# Fitting a minibinder to a charged surface of NudI

The site on the bacterial nucleoside triphosphatase NudI posed a problem of mixed charge. Glutamates and aspartates lay close to arginines and a lysine, many of them on loops, so a side chain that paired with one neighbour could easily repel the next. The structures and binding effects described here all came from computational prediction, and none was measured in a laboratory.

Target sequence: MRQRTIVCPIIQNNGAYLLCKMASDRGVFPGQWALSGGGMEPGETMEEALRREIREELGERLEITAVKPWAFRDDIRVKTYADGTTEQIYMIYLIFDCLSANRDVTFNEEFQDIAWVTRESLNTLDLNEATRLTFTQKGLL

Starting binder, 73 residues: QLPTPAFLASLSESDKEAWKQFLEVLDRAEAAEGDVALRYELRMQLRKILRDGFKNPEAKGYARALFNDFADR

Modelled complex:
């Protein structure tokens, strides 16, 4: 079973958390709200991967001023490929507390929208399961 | 789902060229395992072709599915 490591930032600015609405053509969580994140490449440190994923998905104008490891989680997911083949993947999620100096997001095609939400407003979003578990574990839900 | 040869043959010349370029860049990106900088640059080229290269939305959808497979690998 192949292993994949995902770096996942919880980005906070002035008491609000960044949530990203998955694009409607993104197969696993279409239209649900999620944290940004993606796979580490061989040869990267965790922080290098995290900052690269933030730059790639959320743009270069979002200024990240702090990165702190917070928690990790694992899971087994089934990936279905375009050719119809399937694969079980052992997923390791590395979750980071992040602070930003601004809210200047330029999101890419992974998302259709973004929102900066307070703790009190988190339960108004249709969060995907992984993101809901993350915020619950953090004590914010 | 993959496009059929008949569908690909039906594309405009510009969409055929975009598809060809997309597959060529994708093959290079998959072959560049372990080269973080090269994979990043090739991934940005793929995103640019997806954003700007296809006029036919069905062709774009097929290319997007292949990109998602690469990104999830």

In the starting model, the binder's third helix presented R39, R43 and R47 to target glutamates E41, E56, E109 and E110. Its fourth helix offered R64 to target D25, and D69 and D72 to the region around target K79. Its N-terminus lay along target A82 and D83. Each trial mutated the parent sequence, meaning the best binder up to that point.

## Trial 1: L2Q + R51K

In terms of binding the target, L2Q + R51K was predicted to make the binder far inferior to the parent sequence. Binder L2, in the N-terminal loop, had rested against target A82 and D83, whereas glutamine only grazed A82. Position 51 on helix 3 made no lasting contact as either residue. The lost nonpolar contact was a plausible cause, although the two mutations were not separated.

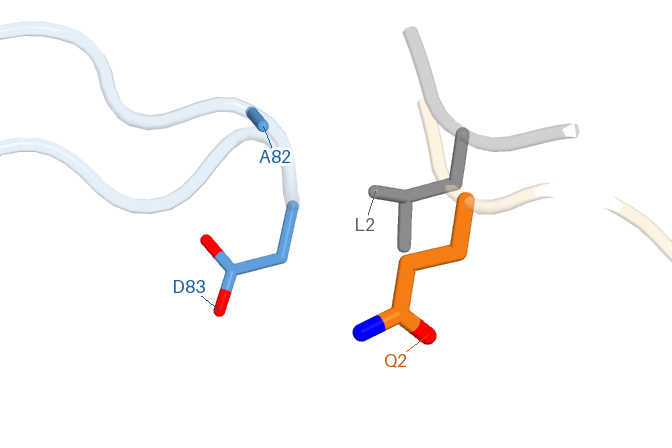
L2Q beside target A82 and D83, with the old side chain gray, the new one orange and target residues blue. Here and below, any dashes link polar atoms that lie close in one sampled model; the discussion ignores those that don't recur across predictions.

## Trial 2: R47H

With R47H, predicted binding moved neither up nor down, and the parent sequence stayed. The arginine on helix 3 had formed salt bridges with target E56, E109 and E110. Histidine hydrogen-bonded to E56 and E109 and lay against both, while binder L50 reached target E109 and binder D72 paired with target R77. These contacts may have made up for the lost charge.

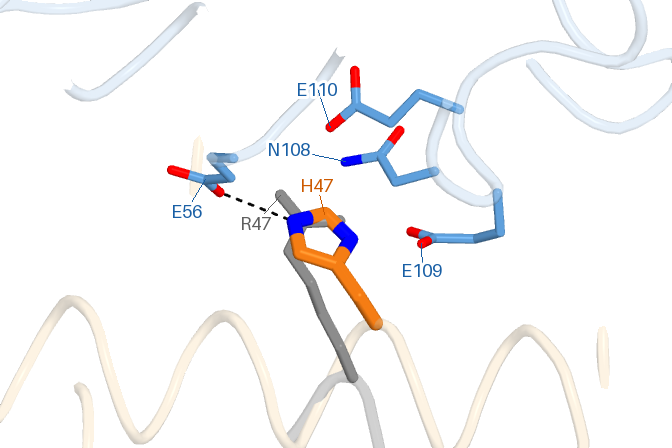
R47H among target E56, N108, E109 and E110.

## Trial 3: N68D

Against the parent sequence, N68D likely lost on predicted binding. The asparagine on helix 4 had only brushed target R26 and K79. Aspartate formed a salt bridge with R26, and binder R64 gained one with target E110, but the new carboxylate also sat near E110. An added acid seemed a poor fit in such mixed surroundings.

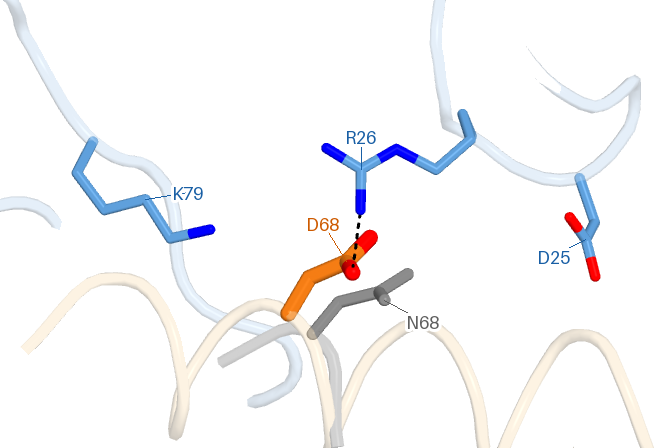
N68D near target D25, R26 and K79.

## Trial 4: K60R

K60R left the binder on par with the parent sequence in modelled binding, and was not kept. Neither lysine nor arginine held a contact with the target from this helix 4 position, and the swap preserved the charge.

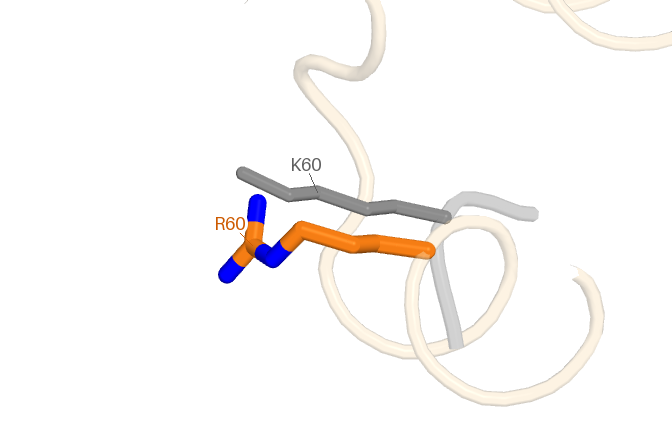
K60R, with no target residue close enough to be drawn.

## Trial 5: R39E

For R39E, the direction of predicted binding was steeply downward. Binder R39 on helix 3 had lain against target E41 and formed a salt bridge with it. With glutamate there, the binder could not be placed reliably. Turning an attractive pair into two facing acids probably accounted for this.

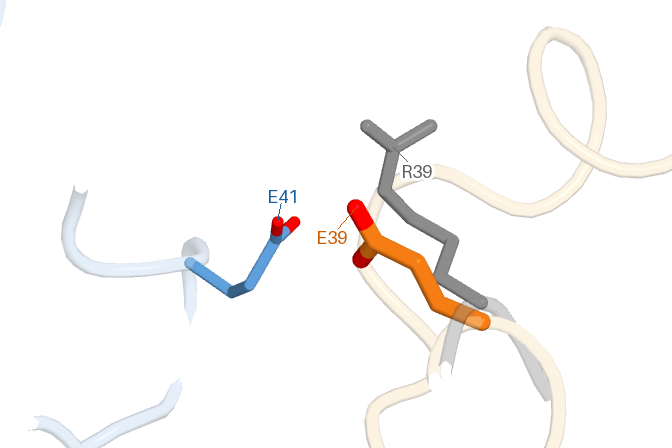
R39E near target E41, with the variant laid onto the earlier design's pose.

## Trial 6: R39K + D72S

Against the parent sequence, R39K + D72S was expected to lose heavily on binding. Lysine kept the salt bridge to target E41, though not the arginine's snug fit. Serine, on helix 4, gave up D72's salt bridges to target R26 and K79 and made only a backbone hydrogen bond to target R2. Binder R73 lost its own bond to R2, and binder V36 left target E44. Either mutation could have been responsible.

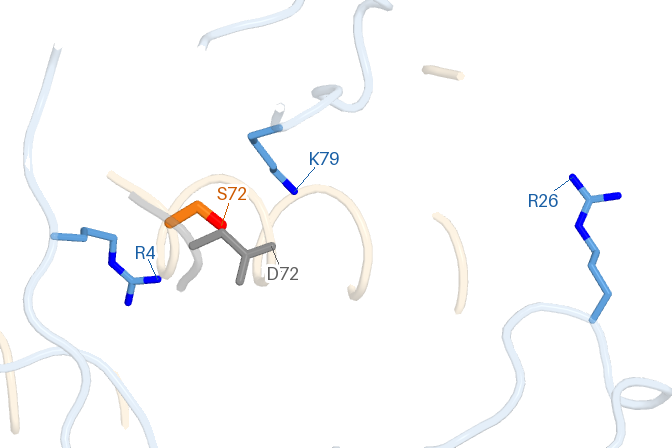
D72S near target R4, R26 and K79.

## Trial 7: R47H + K60R

Together, R47H + K60R gave predicted binding level with the parent sequence, which was retained. Binder H47 again hydrogen-bonded to target E56 and E109, and this time R60 reached target D25. Binder L50 touched target E109, while binder R64 paired with E109 and leaned on target R26. As with each mutation alone, there was no net benefit.

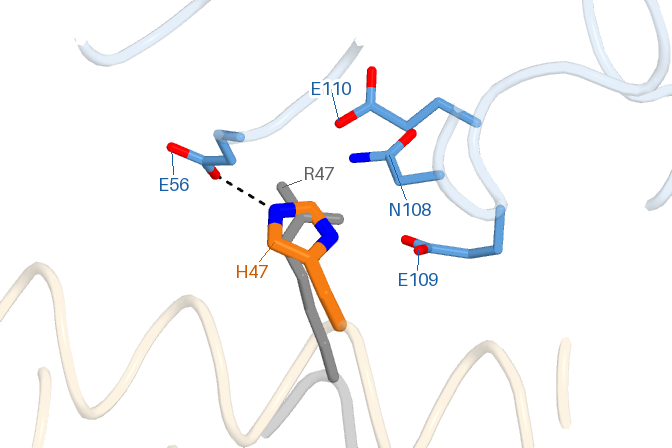
R47H beside target E56, N108, E109 and E110.

## Trial 8: R39N + D72E

R39N + D72E sent predicted binding sharply downward. No trustworthy complex emerged, so new contacts could not be read. Asparagine removed the charge facing target E41, and glutamate lengthened the acid that had bridged target R26 and K79. The first change echoed the damage from R39E, but the second may also have contributed.

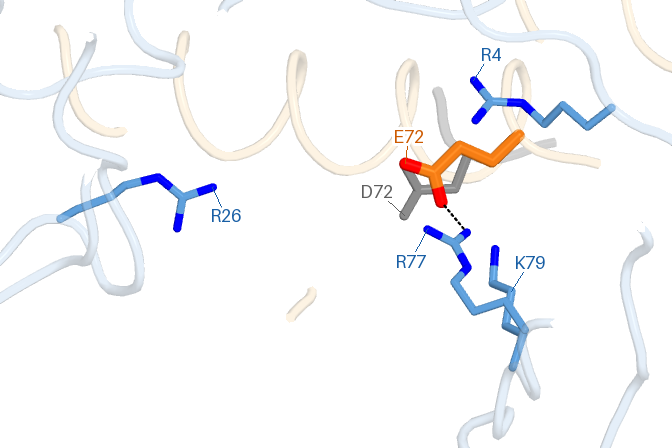
D72E near target R4, R26, R77 and K79.

## Trial 9: Q1I

Against the parent sequence, Q1I likely lost on modelled binding. The binder's first residue kept its backbone hydrogen bond to target A82, but neighbouring L2 lost contact with that alanine. The branched side chain may have shifted the terminus enough to unseat the leucine.

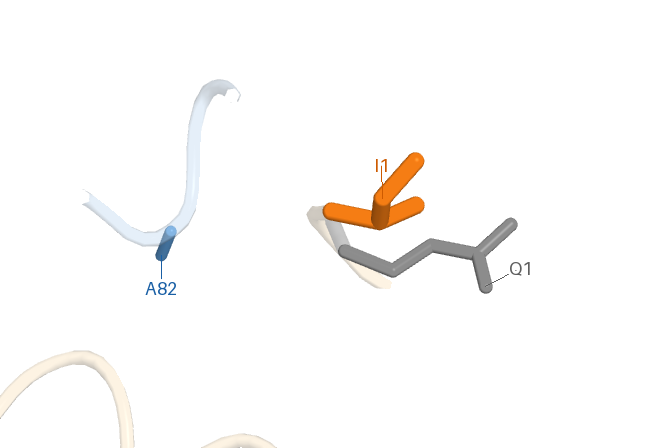
Q1I beside target A82.

## Trial 10: R64Y

R64Y made the binder inferior to the parent sequence in predicted binding. The arginine on helix 4 had tied two target loops together, through a salt bridge to D25 and a hydrogen bond to the E109 backbone. Tyrosine lay against target R26 and E109 but made neither polar link, suggesting that bulk could not replace them.

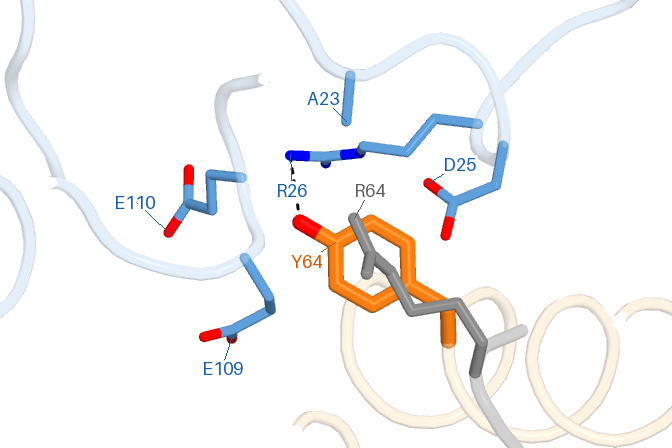
R64Y among target A23, D25, R26, E109 and E110.

## Trial 11: R64K + D69E

With R64K + D69E, expected binding fell steeply. The model found no dependable placement, even though both charges were conserved. Binder D69 on helix 4 had paired with target K79, nestled against Y81 and A82, and hydrogen-bonded to the A82 backbone. A longer acid might have spoiled that geometry, or lysine might have failed to copy R64's links to target D25 and E109.

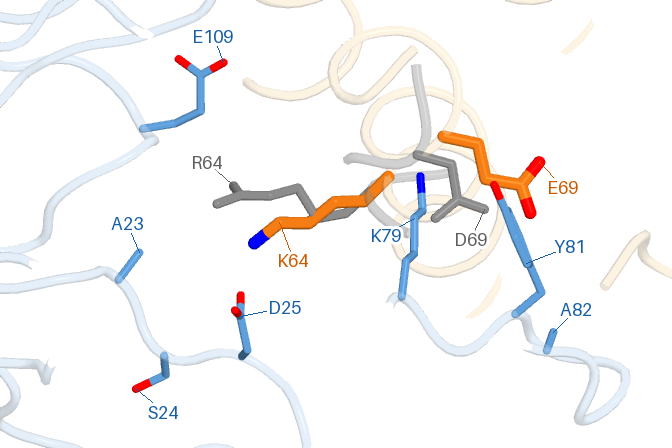
R64K + D69E, with target residues including D25, K79, Y81, A82 and E109.

## Trial 12: R43K + L46I

Against the parent sequence, R43K + L46I won by a wide margin on predicted binding, and it became the new parent sequence. Both positions lay on helix 3. Lysine kept the salt bridges to target E41 and E56 and remained near the like-charged R52, while position 46 stayed out of the interface. Binder K43 and M44 no longer pressed against target E56, and binder R47 lost target E110.

These contacts did not explain the gain. Lysine may have fitted more easily between the acids, or isoleucine may have adjusted the helix, but neither was tried alone.

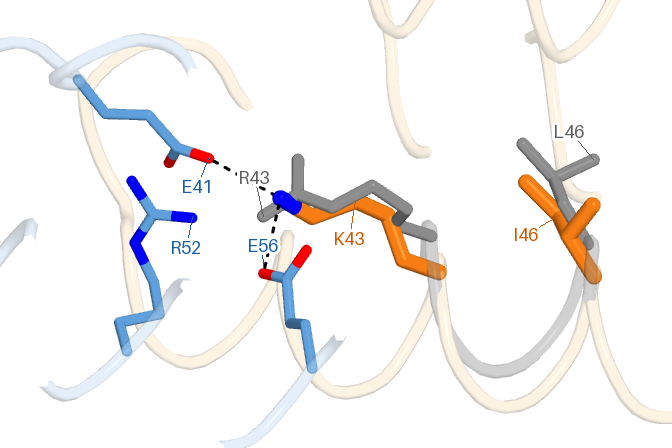
R43K + L46I, with target E41, R52 and E56.

## Trial 13: L2T + D72Y

L2T + D72Y left the binder far below the new parent sequence in modelled binding. Threonine touched target A82 but not D83. Tyrosine abandoned the salt bridges to target R26 and K79 and settled against target G37 and G38 as the whole binder shifted. Binder E30 now met target K79 and Y81, while binder Q1 lost target A82 and binder Y40 lost target R52. Changing both attachment points apparently favored a poorer arrangement.

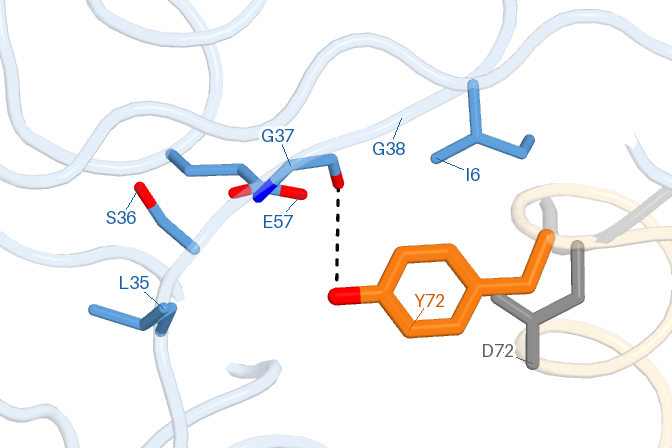
D72Y near target S36, G37, G38 and E57, with the old binder laid onto the new pose.

## Trial 14: N68D

On the new parent sequence, N68D again moved predicted binding downward. Asparagine had rested against target R26, and aspartate formed a salt bridge with it. However, binder D72 lost R26 and paired with target R4, and binder R64 loosened its fit against target D25. No repulsion from target E110 appeared this time, so the broader inference was that an acid here disturbed a network of neighbouring charges.

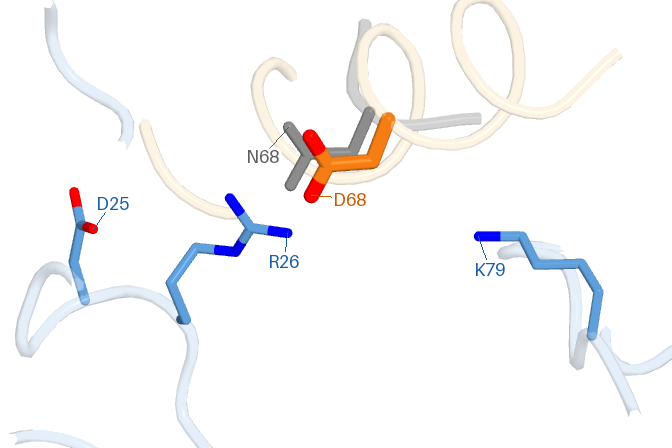
N68D beside target D25, R26 and K79.

## Trial 15: D69E + D72P

Against the parent sequence, D69E + D72P likely lost badly on predicted binding. The complex could not be modelled with confidence. Both binder aspartates that had paired with target K79 were altered, and proline also removed a backbone hydrogen-bond donor at the end of helix 4. Their separate costs remained unknown.

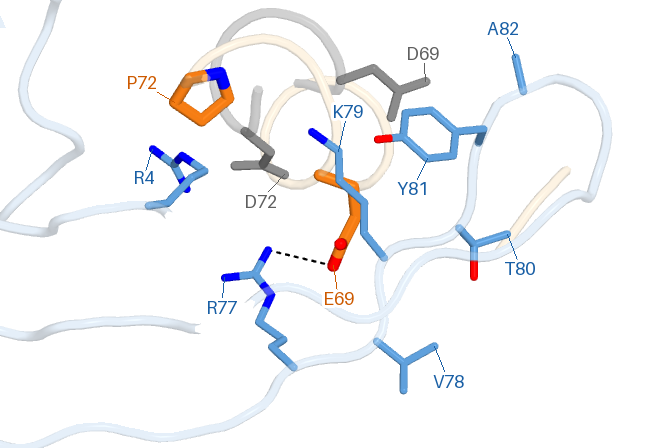
D69E + D72P, with target residues including R4, K79, Y81 and A82.

## Trial 16: D69L

D69L was predicted to make the binder far weaker than the parent sequence. No reliable binding arrangement was found. Leucine resembles aspartate in shape but can neither pair with target K79 nor accept a hydrogen bond from the A82 backbone, so those polar links were probably what this position supplied.

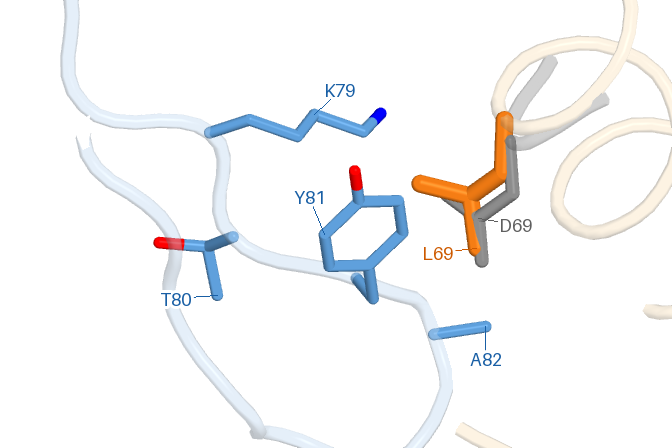
D69L near target K79, T80, Y81 and A82, with the variant laid onto the earlier design's pose.

## Trial 17: D69R

For D69R, computed binding dropped steeply. The binder's position again became uncertain. Arginine put a long, positive side chain where the short acid had met target K79. Taken with the leucine and the glutamate-containing variants, this suggested a need for negative charge and perhaps for aspartate's exact reach.

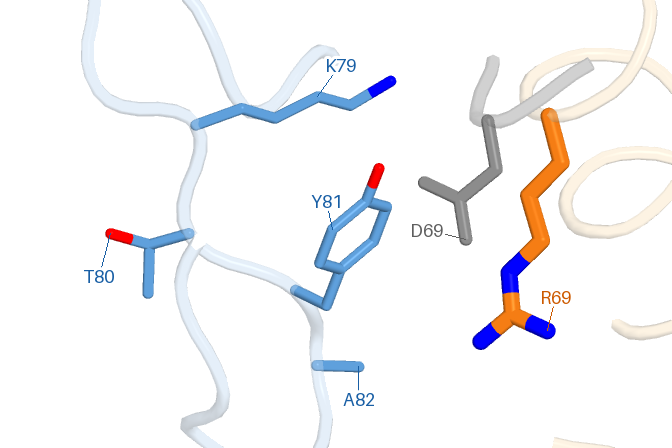
D69R near target K79, T80, Y81 and A82.

## Trial 18: A71K

Against the parent sequence, A71K likely won on predicted binding, and it was carried forward. Alanine on helix 4 had offered only a backbone hydrogen bond to target R4. Lysine kept that bond and added salt bridges to target E109 and E110, while binder N68 gained a hydrogen bond to target D25. The attraction apparently outweighed the lysine's closeness to target R26.

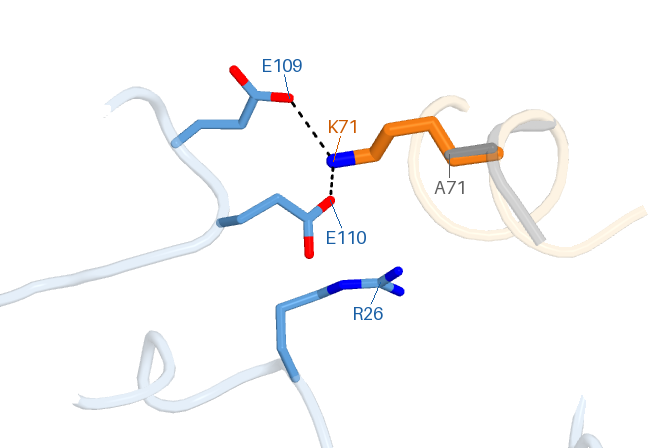
A71K among target R26, E109 and E110.

## The final design

The best binder overall carried R43K + L46I + A71K. Its complex was modelled with confidence, and it was predicted to bind far better than the starting design.

Final sequence: QLPTPAFLASLSESDKEAWKQFLEVLDRAEAAEGDVALRYELKMQIRKILRDGFKNPEAKGYARALFNDFKDR

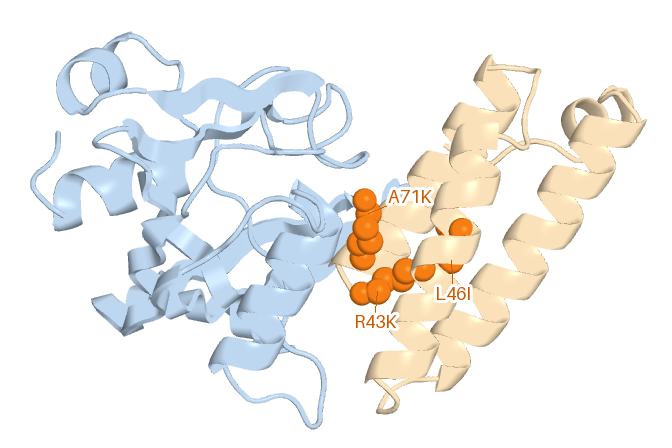
The final complex, with the target pale blue, the binder pale orange and side chains that differ from the start as orange spheres.

## What this target wanted from a binder

The predictions favored positive side chains facing the target's acids: arginine at binder position 39 for E41, arginine at 64 for D25 and the E109 backbone, and lysine at 71 for E109 and E110. Lysine at 43, between target E41 and E56, was favored in company with isoleucine at 46. Position 47 accepted arginine or histidine, and position 60 either lysine or arginine.

Facing target K79, the models favored aspartate at binder 69 and probably at 72, although 72 was never changed alone. Binder Q1 and L2 appeared to secure the edge at target A82 and D83. Binder Y40, against target R52, R55 and E56, and binder F67, against target E109, supplied aromatic contacts that went untested.

The predictions argued against an acid at binder 39 or 68, tyrosine at 64, isoleucine at 1, and every replacement tried for D69. A new salt bridge was not enough in itself, and the favorable one came from a position whose side chain had no existing partner to give up.